Side-chain substitutions in a minibinder against a metalloregulation DNA-binding stress protein

The target was a metalloregulation DNA-binding stress protein.

Target sequence: MYIESALNVQVANWSVLYTKLHNFHWYVKGPLFFTLHEKFEELYNEAAAVVDDFAERILAIGGKPAASFKEYLEIATIEEAKADLTAEDMVKSLISDYKQIAGELNKLIEFAEDEKDHATADMATGLVEKIEKTVWMLNALLAVPVAH

Starting binder sequence: MKKIEIKASPRRVVKALKKVLGSMGLELMEFSSKGKKVLLKVNKNLIFITRINGGSSVDFNFFNEPESFVEKIEKDLKEAVEEVEDDSEEEDQ

The two are predicted to dock like this:
């Protein structure tokens, strides 16, 4: 079932992102530490909620959610955290991940509407809206003059 | 992200993609290969295939690869589709 598979990609992605955001939360350094330390925590709490929402949607439509780290790593389209990133590169990495996820969710919306699964389409649409707001905020944080 | 149309069934497109990606040393993960819609993964990117009138719509949802990589796959896919055997009975109803 295409909807179940597309939902499982997101269960895996947001599970990987949860751990990635913990990595960034723990290792971020620099003048934006307090802001980013708190923001990364906010974002990983949101990721945990997304995992649960999408896994339970899979169950509600009669599917089987991915529920092991092995499955998450095999299925996910986003990468785990790279070592030794600057705060700026952590934020850029997240923006890239969120944009990829938004693109995948837009395709899920198309598939769900095609199958008259309006509940899945609505759920994915709401998440896209939240992601675009997060990306705008993260881009605003990156707007710092380059020192010479 | 790039979307193209191929004058072939989704099953024939998947067969051609397996050949193209195999020649590049890449493995394709197939999540769903029945019916009018196919979801595939290669590396960390998704490919969405939908049956349309006269063939298939192929959406390369590639954010992790340079544009030249996607263009190579597209070119090779169009050629390979003409080379692979068509299945006489499709299950994409």
């Amino acid at each position: 079932m295409y909807i179940e598979s597309a939902l499982n990609v997101q269960v895996a992605n947001w599970s990987v992102l949860y751990t990635k955001l913990h990595n960034f939360h723990w290792y971020v350094k620099g003048p934006l530490f307090f802001t980013l330390h708190e923001k990364f925590e906010e974002l990983y709490n949101e990721a945990a909620a997304v995992v649960d929402d999408f896994a339970e949607r899979i169950l509600a439509i009669g599917g089987k959610p991915a529920a092991s780290f092995k499955e998450y790593l095999e299925i996910a389209t986003i990468e785990e955290a790279k070592a030794d990133l600057t705060a700026e590169d952590m934020v850029k990495s997240l923006i890239s991940d969120y944009k990829q996820i938004a693109g995948e969710l837009n395709k899920l919306i198309e598939f769900a509407e095609d199958e008259k699964d309006h509940a899945t389409a609505d759920m994915a649409t709401g998440l896209v809206e939240k992601i675009e707001k997060t990306v705008w905020m993260l881009n605003a944080l990156l707007a710092v003059p380059v020192a010479h | 992200m790039k979307k193209i149309e191929i004058k072939a069934s989704p099953r024939r497109v998947v067969k051609a993609l397996k050949k193209v990606l195999g020649s590049m040393g890449l493995e394709l993960m197939e999540f769903s290969s029945k019916g009018k819609k196919v979801l595939l993964k290669v590396n960390k990117n998704l490919i969405f295939i939908t049956r349309i009138n006269g063939g298939s719509s192929v959406d390369f949802n590639f954010f992790n690869e340079p544009e030249s990589f996607v263009e190579k796959i597209e070119k090779d896919l169009k050629e390979a589709v003409e080379e692979v055997e068509d299945d006489s009975e499709e299950e994409d109803q």

All structures and outcomes described here were computed, and none was measured in an experiment.

The first candidate, carrying F31L/K34G/F63Y, was predicted to outperform the starting binder and became the working design. In binder strand 2, Phe31 had rested against target Ser5, Val9 and Ile75, whereas Leu31 made a backbone hydrogen bond to Ser5. In the binder's loops, Gly34 gave up a backbone hydrogen bond to target Tyr2, and Tyr63 lay against target Gln100 alone, where phenylalanine had also reached Lys99 and Gly103. These contacts did not readily explain the gain.

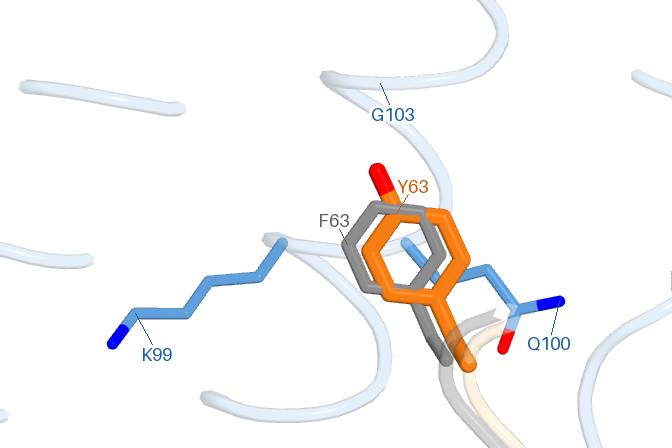
F63Y near target Lys99, Gln100 and Gly103, with the old side chain in gray, the new one in orange and target residues in blue. Each close-up shows one of several predicted models, with close polar atoms joined by dashes; the discussion ignores those that don't recur across predictions.

K37L/D59T/N64D rendered the modelled binder less sticky toward the target. In binder strand 3, Lys37 had formed salt bridges with target Asp114 and Glu115; leucine met target Tyr2 and Phe111 but could not pair with the acids. In strand 5, Thr59 exchanged a salt bridge to target Lys107 for a hydrogen bond, while loop residue 64 stayed peripheral. Lost charge pairing was a plausible cause.

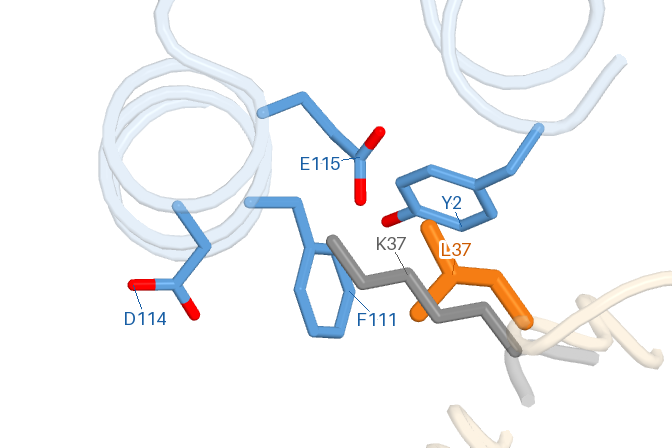
K37L beside target Tyr2, Phe111, Asp114 and Glu115.

For K41R, predicted affinity was diminished versus the working design. Arginine in binder strand 3 kept the hydrogen bonds to the backbone of target Glu74 and Ala76, but lost lysine's packing against Ile75 and Thr77. Since the charge was unchanged, the fit of the side chain probably mattered.

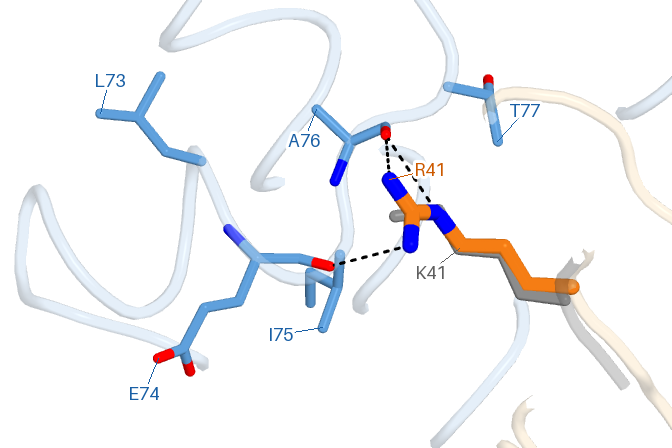
K41R alongside target residues Leu73 to Thr77.

With N61Q/E74A in place, the binder was predicted to outperform the working design, and both substitutions were carried forward. In binder strand 5, Asn61 had only grazed target Gly103, Glu104 and Lys107, whereas the longer glutamine settled against Lys107. Binder Leu46 also gained contact with target Val9. The binder's own position 74, in helix 2, had no steady contact before or after, though its contribution could not be separated.

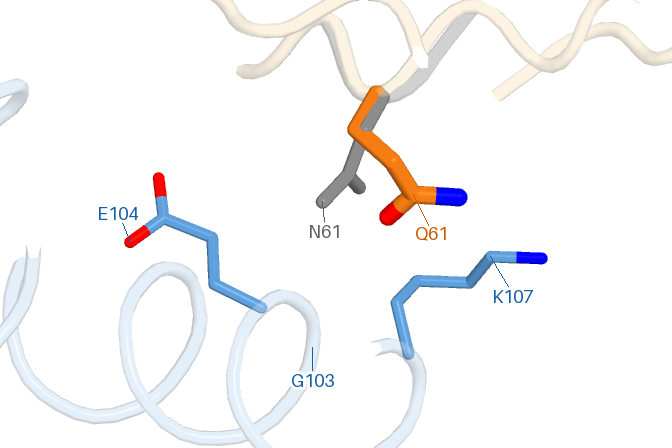
N61Q near target Gly103, Glu104 and Lys107.

The next candidate was V14I/N45G/Y63K. Relative to the working design, its computed affinity was greatly lowered. Binder Ile14, in helix 1, stayed off the target, and Gly45, in strand 4, just brushed target Thr77. Binder Lys63 kept the contact with target Gln100 and added a backbone hydrogen bond to it. However, binder Lys44 lost its own bond to that glutamine and binder Lys41 left target Thr77, suggesting a disturbance of the neighbouring interface.

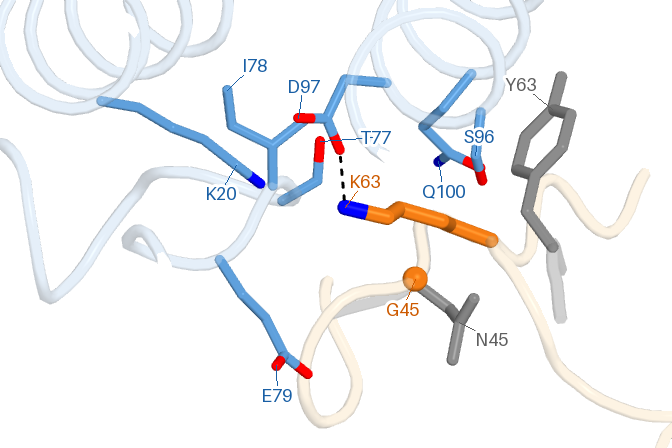
Y63K and N45G, with target residues including Thr77, Glu79, Asp97 and Gln100.

Following K37M/Y63K, predicted affinity decreased sharply from that of the working design. Binder Met37 lay against target Tyr2, Phe111 and Glu115 without lysine's salt bridges. Binder Lys63 still met target Gln100, but binder Leu46 lost target Val9. The missing charge at position 37, the missing ring at 63, or both could have been responsible.

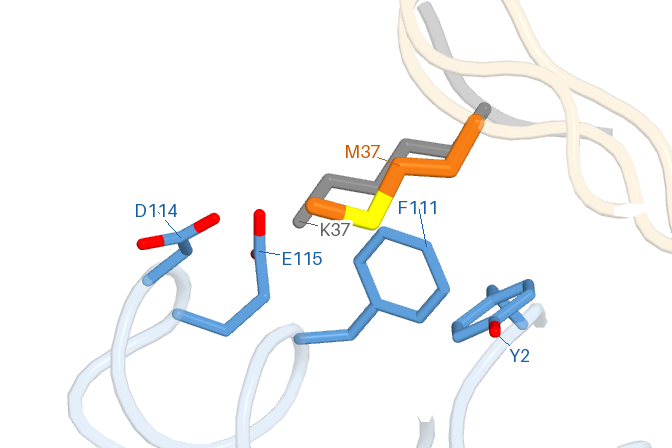
K37M beside target Tyr2, Phe111, Asp114 and Glu115.

The binder carrying L28V was predicted to match the working design in binding, and the substitution was not kept. Neither residue at this binder loop position made steady contact with the target, consistent with a neutral exchange.

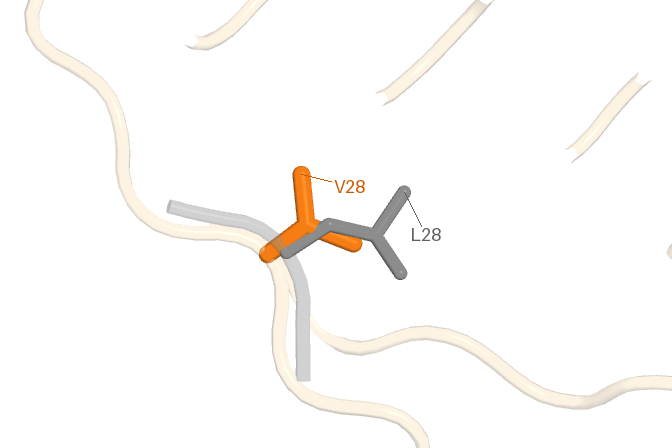
L28V, with no target residue close enough to be drawn.

V38A made the modelled binder stickier toward the target and entered the working design. In binder strand 3, valine had skimmed target Tyr2, and alanine only skimmed Phe111. The adjacent binder Lys37, however, gained packing against target Asp114, so the smaller side chain may have helped indirectly by letting its neighbour settle.

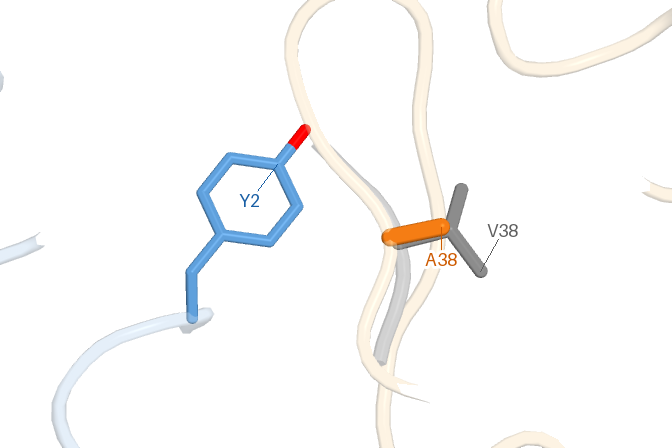
V38A near target Tyr2.

For S32N/Q61N/Y63Q, expected affinity was much diminished versus the working design. Binder Asn32, in strand 2, still lay against target Tyr2, as binder Gln63 did against target Gln100. Returning to Asn61 gave up the packing on target Lys107, and binder Leu46 lost target Val9. These losses may have compounded the removal of the aromatic ring at position 63.

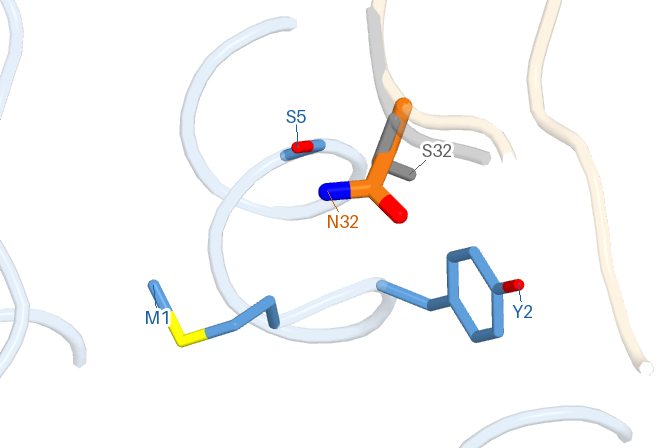
S32N near target Met1, Tyr2 and Ser5.

With S33K in place, the binder was predicted to underperform the working design. Serine in binder strand 2 had lightly touched target Tyr2, while lysine found no steady partner. Binder Leu39 gained contact with that tyrosine, but binder Lys37 lost its packing against target Asp114, which may have mattered more.

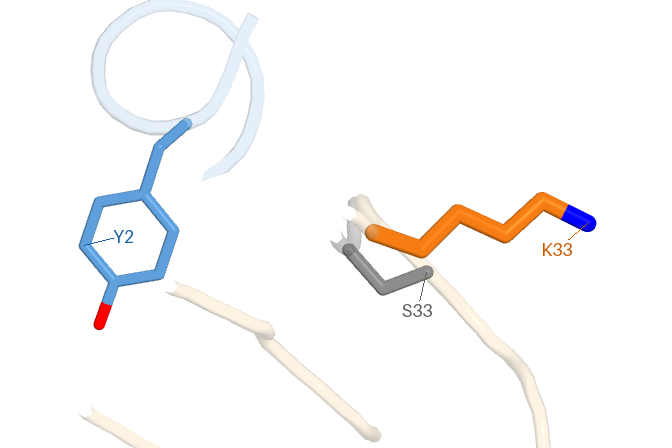
S33K near target Tyr2.

Next came S32M/A38R/Y63R. Its computed affinity fell far below that of the working design. The replaced binder residues had contacted target Tyr2, Phe111 (faintly) and Gln100, respectively. The candidate could not be placed reliably on the target, so its contacts offered no explanation.

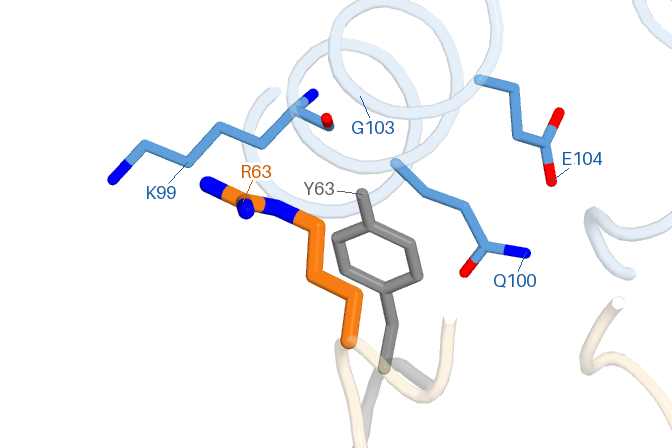
Y63R, with target Lys99, Gln100, Gly103 and Glu104.

Following S32D/K41R, predicted affinity decreased relative to the working design. Where binder Ser32 had simply rested on target Tyr2, aspartate added packing and hydrogen-bonded to target Ser5 and the backbone of Met1 and Tyr2. Binder Gly34 and Lys37 also gained backbone bonds to that tyrosine. Yet binder Arg41 again lost target Thr77, and binder Lys44 lost its bond to target Ala76. The added hydrogen bonds apparently did not compensate, perhaps because polar groups must shed water to form them.

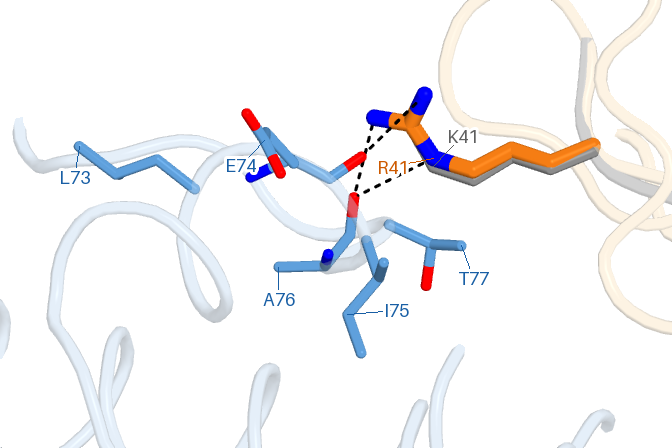
K41R with target Leu73, Glu74, Ile75, Ala76 and Thr77.

The binder carrying K37S/Y63K/N64D was predicted to bind far more weakly than the working design. Binder Lys63 gained a salt bridge to target Asp97 and a hydrogen bond to Gln100, while binder Asp64 had no steady contact. Binder Ser37 lacked the salt bridges to target Asp114 and Glu115. Among other shifts, binder Leu46 and Phe48 left target Val9 and Phe111, respectively. The new ion pair seemed a poor trade for these interactions.

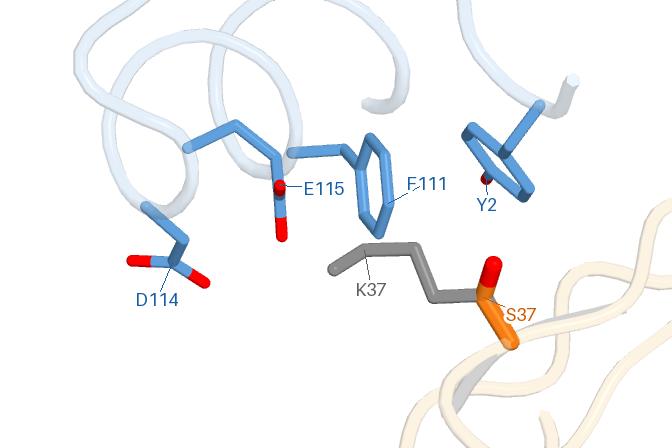
K37S beside target Tyr2, Phe111, Asp114 and Glu115.

K37M/D59E/Q61D rendered the modelled binder much less sticky. Binder Met37 again forfeited the salt bridges. Binder Glu59 preserved the pairing with target Lys107 but came close to the like charge of target Glu110, and binder Asp61 no longer lay against that lysine. The contact between binder Leu46 and target Val9 also disappeared. A more negative binder surface probably suited this acid-rich stretch of target helix poorly.

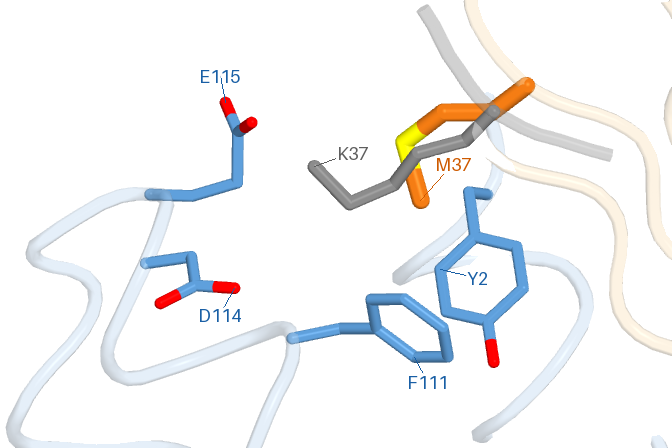
K37M with target Tyr2, Phe111, Asp114 and Glu115.

For K3R/I49H, predicted affinity was greatly diminished versus the working design. In binder strand 1, Lys3 had sat near the like charge of target Lys107, and in strand 4, Ile49 had grazed target Phe111. Neither replacement made steady contact, and the contacts did not explain so large a loss. The more polar histidine may have unsettled the binder's own fold.

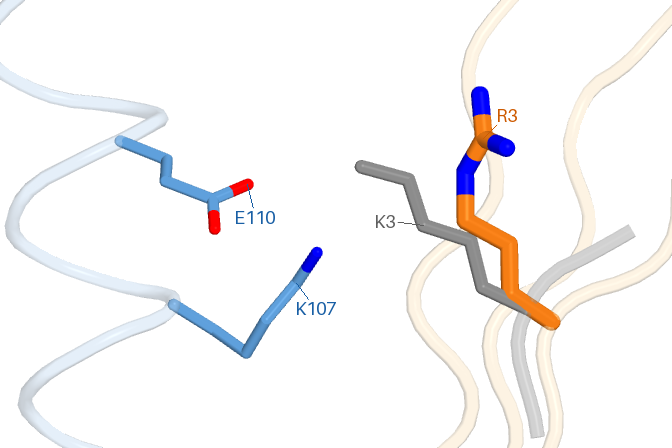
K3R near target Lys107 and Glu110.

With K44Y/L46R/Q61W in place, the binder was predicted to fall far short of the working design, and no reliable bound arrangement emerged. Binder Lys44 had bonded to target Ala76 and Gln100, binder Leu46 in strand 4 had fitted against target Val9, Thr77 and Glu104, and binder Gln61 had met target Lys107. Bulkier residues, including a charged one in place of leucine, may not have fitted these sites.

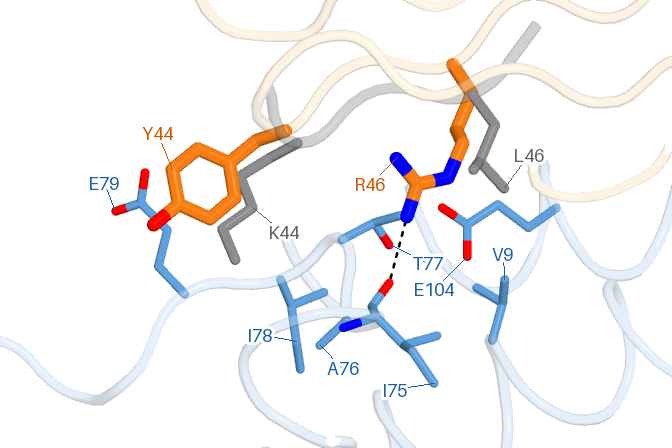
K44Y and L46R, with target residues including Val9, Ala76, Thr77, Glu79 and Glu104.

Another candidate carried D87E. Its computed affinity was neither appreciably raised nor lowered, and the working design stayed as it was. This position in binder helix 2 kept its charge and made no steady target contact with either side chain.

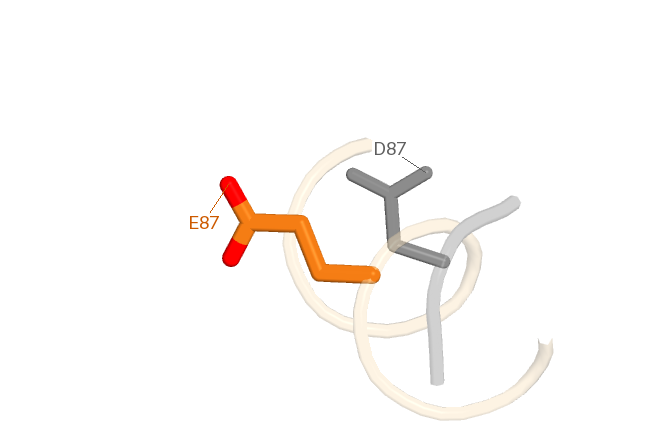
D87E, with no target residue near enough to be drawn.

Following K44V, predicted affinity decreased steeply from that of the working design. Valine in this binder loop kept the packing against target Thr77 and the backbone hydrogen bond to Gln100, but lost lysine's bond to the backbone of Ala76 and its contact with Glu79. Although binder Lys41 picked up a bond to target Ala76, the reach and charged tip of Lys44 appeared hard to replace.

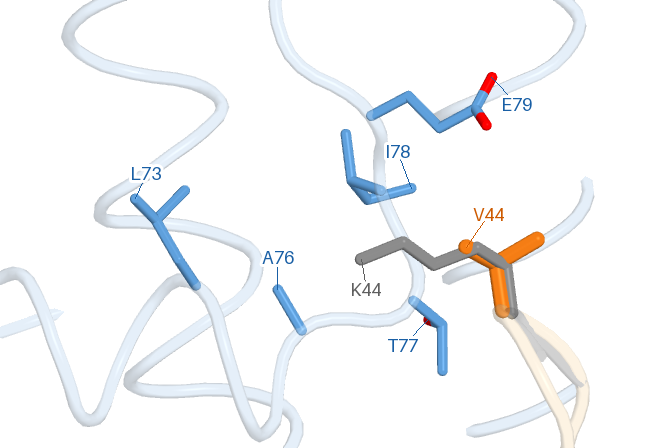
K44V near target Leu73, Ala76, Thr77, Ile78 and Glu79.

The best design overall carried F31L/K34G/V38A/N61Q/F63Y/E74A and was predicted to bind far better than the starting binder, with a confidently modelled interface.

Final sequence: MKKIEIKASPRRVVKALKKVLGSMGLELMELSSGGKKALLKVNKNLIFITRINGGSSVDFQFYNEPESFVEKIAKDLKEAVEEVEDDSEEEDQ

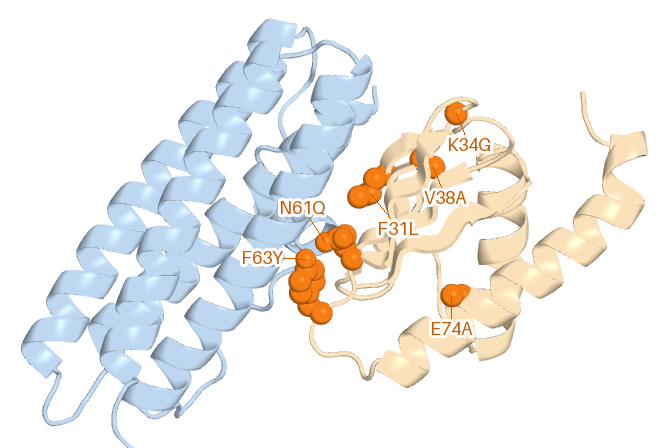
The whole final complex, with the target in pale blue, the binder in pale orange and the side chains that differ from the start as orange spheres.

Against this target, the predictions favor lysines at binder positions 41 and 44, where a long, slender side chain can lie against target Thr77 and hydrogen-bond to the nearby backbone. Single substitutions support both choices, as they do a small alanine at 38 and serine over lysine at 33. Combined substitutions suggest, less directly, a positive Lys37 facing target Asp114 and Glu115, a short acid at 59 and glutamine at 61 against target Lys107, and an aromatic residue at 63 on target Gln100. Nonpolar packing comes from binder Leu39 on target Ser5 and Ala6, binder Leu46 on target Val9, and binder Phe48 on target Lys107 and Phe111, although positions 39 and 48 were never varied.

The predictions disfavor arginine at binder position 41 and a short, branched residue at 44. They also disfavor the combinations that neutralized Lys37, replaced Tyr63 with a nonaromatic polar residue, crowded the region around Leu46, or paired K3R with I49H. Overall, they favor preserving the established charge pairs and close packing over trading them for new polar contacts elsewhere.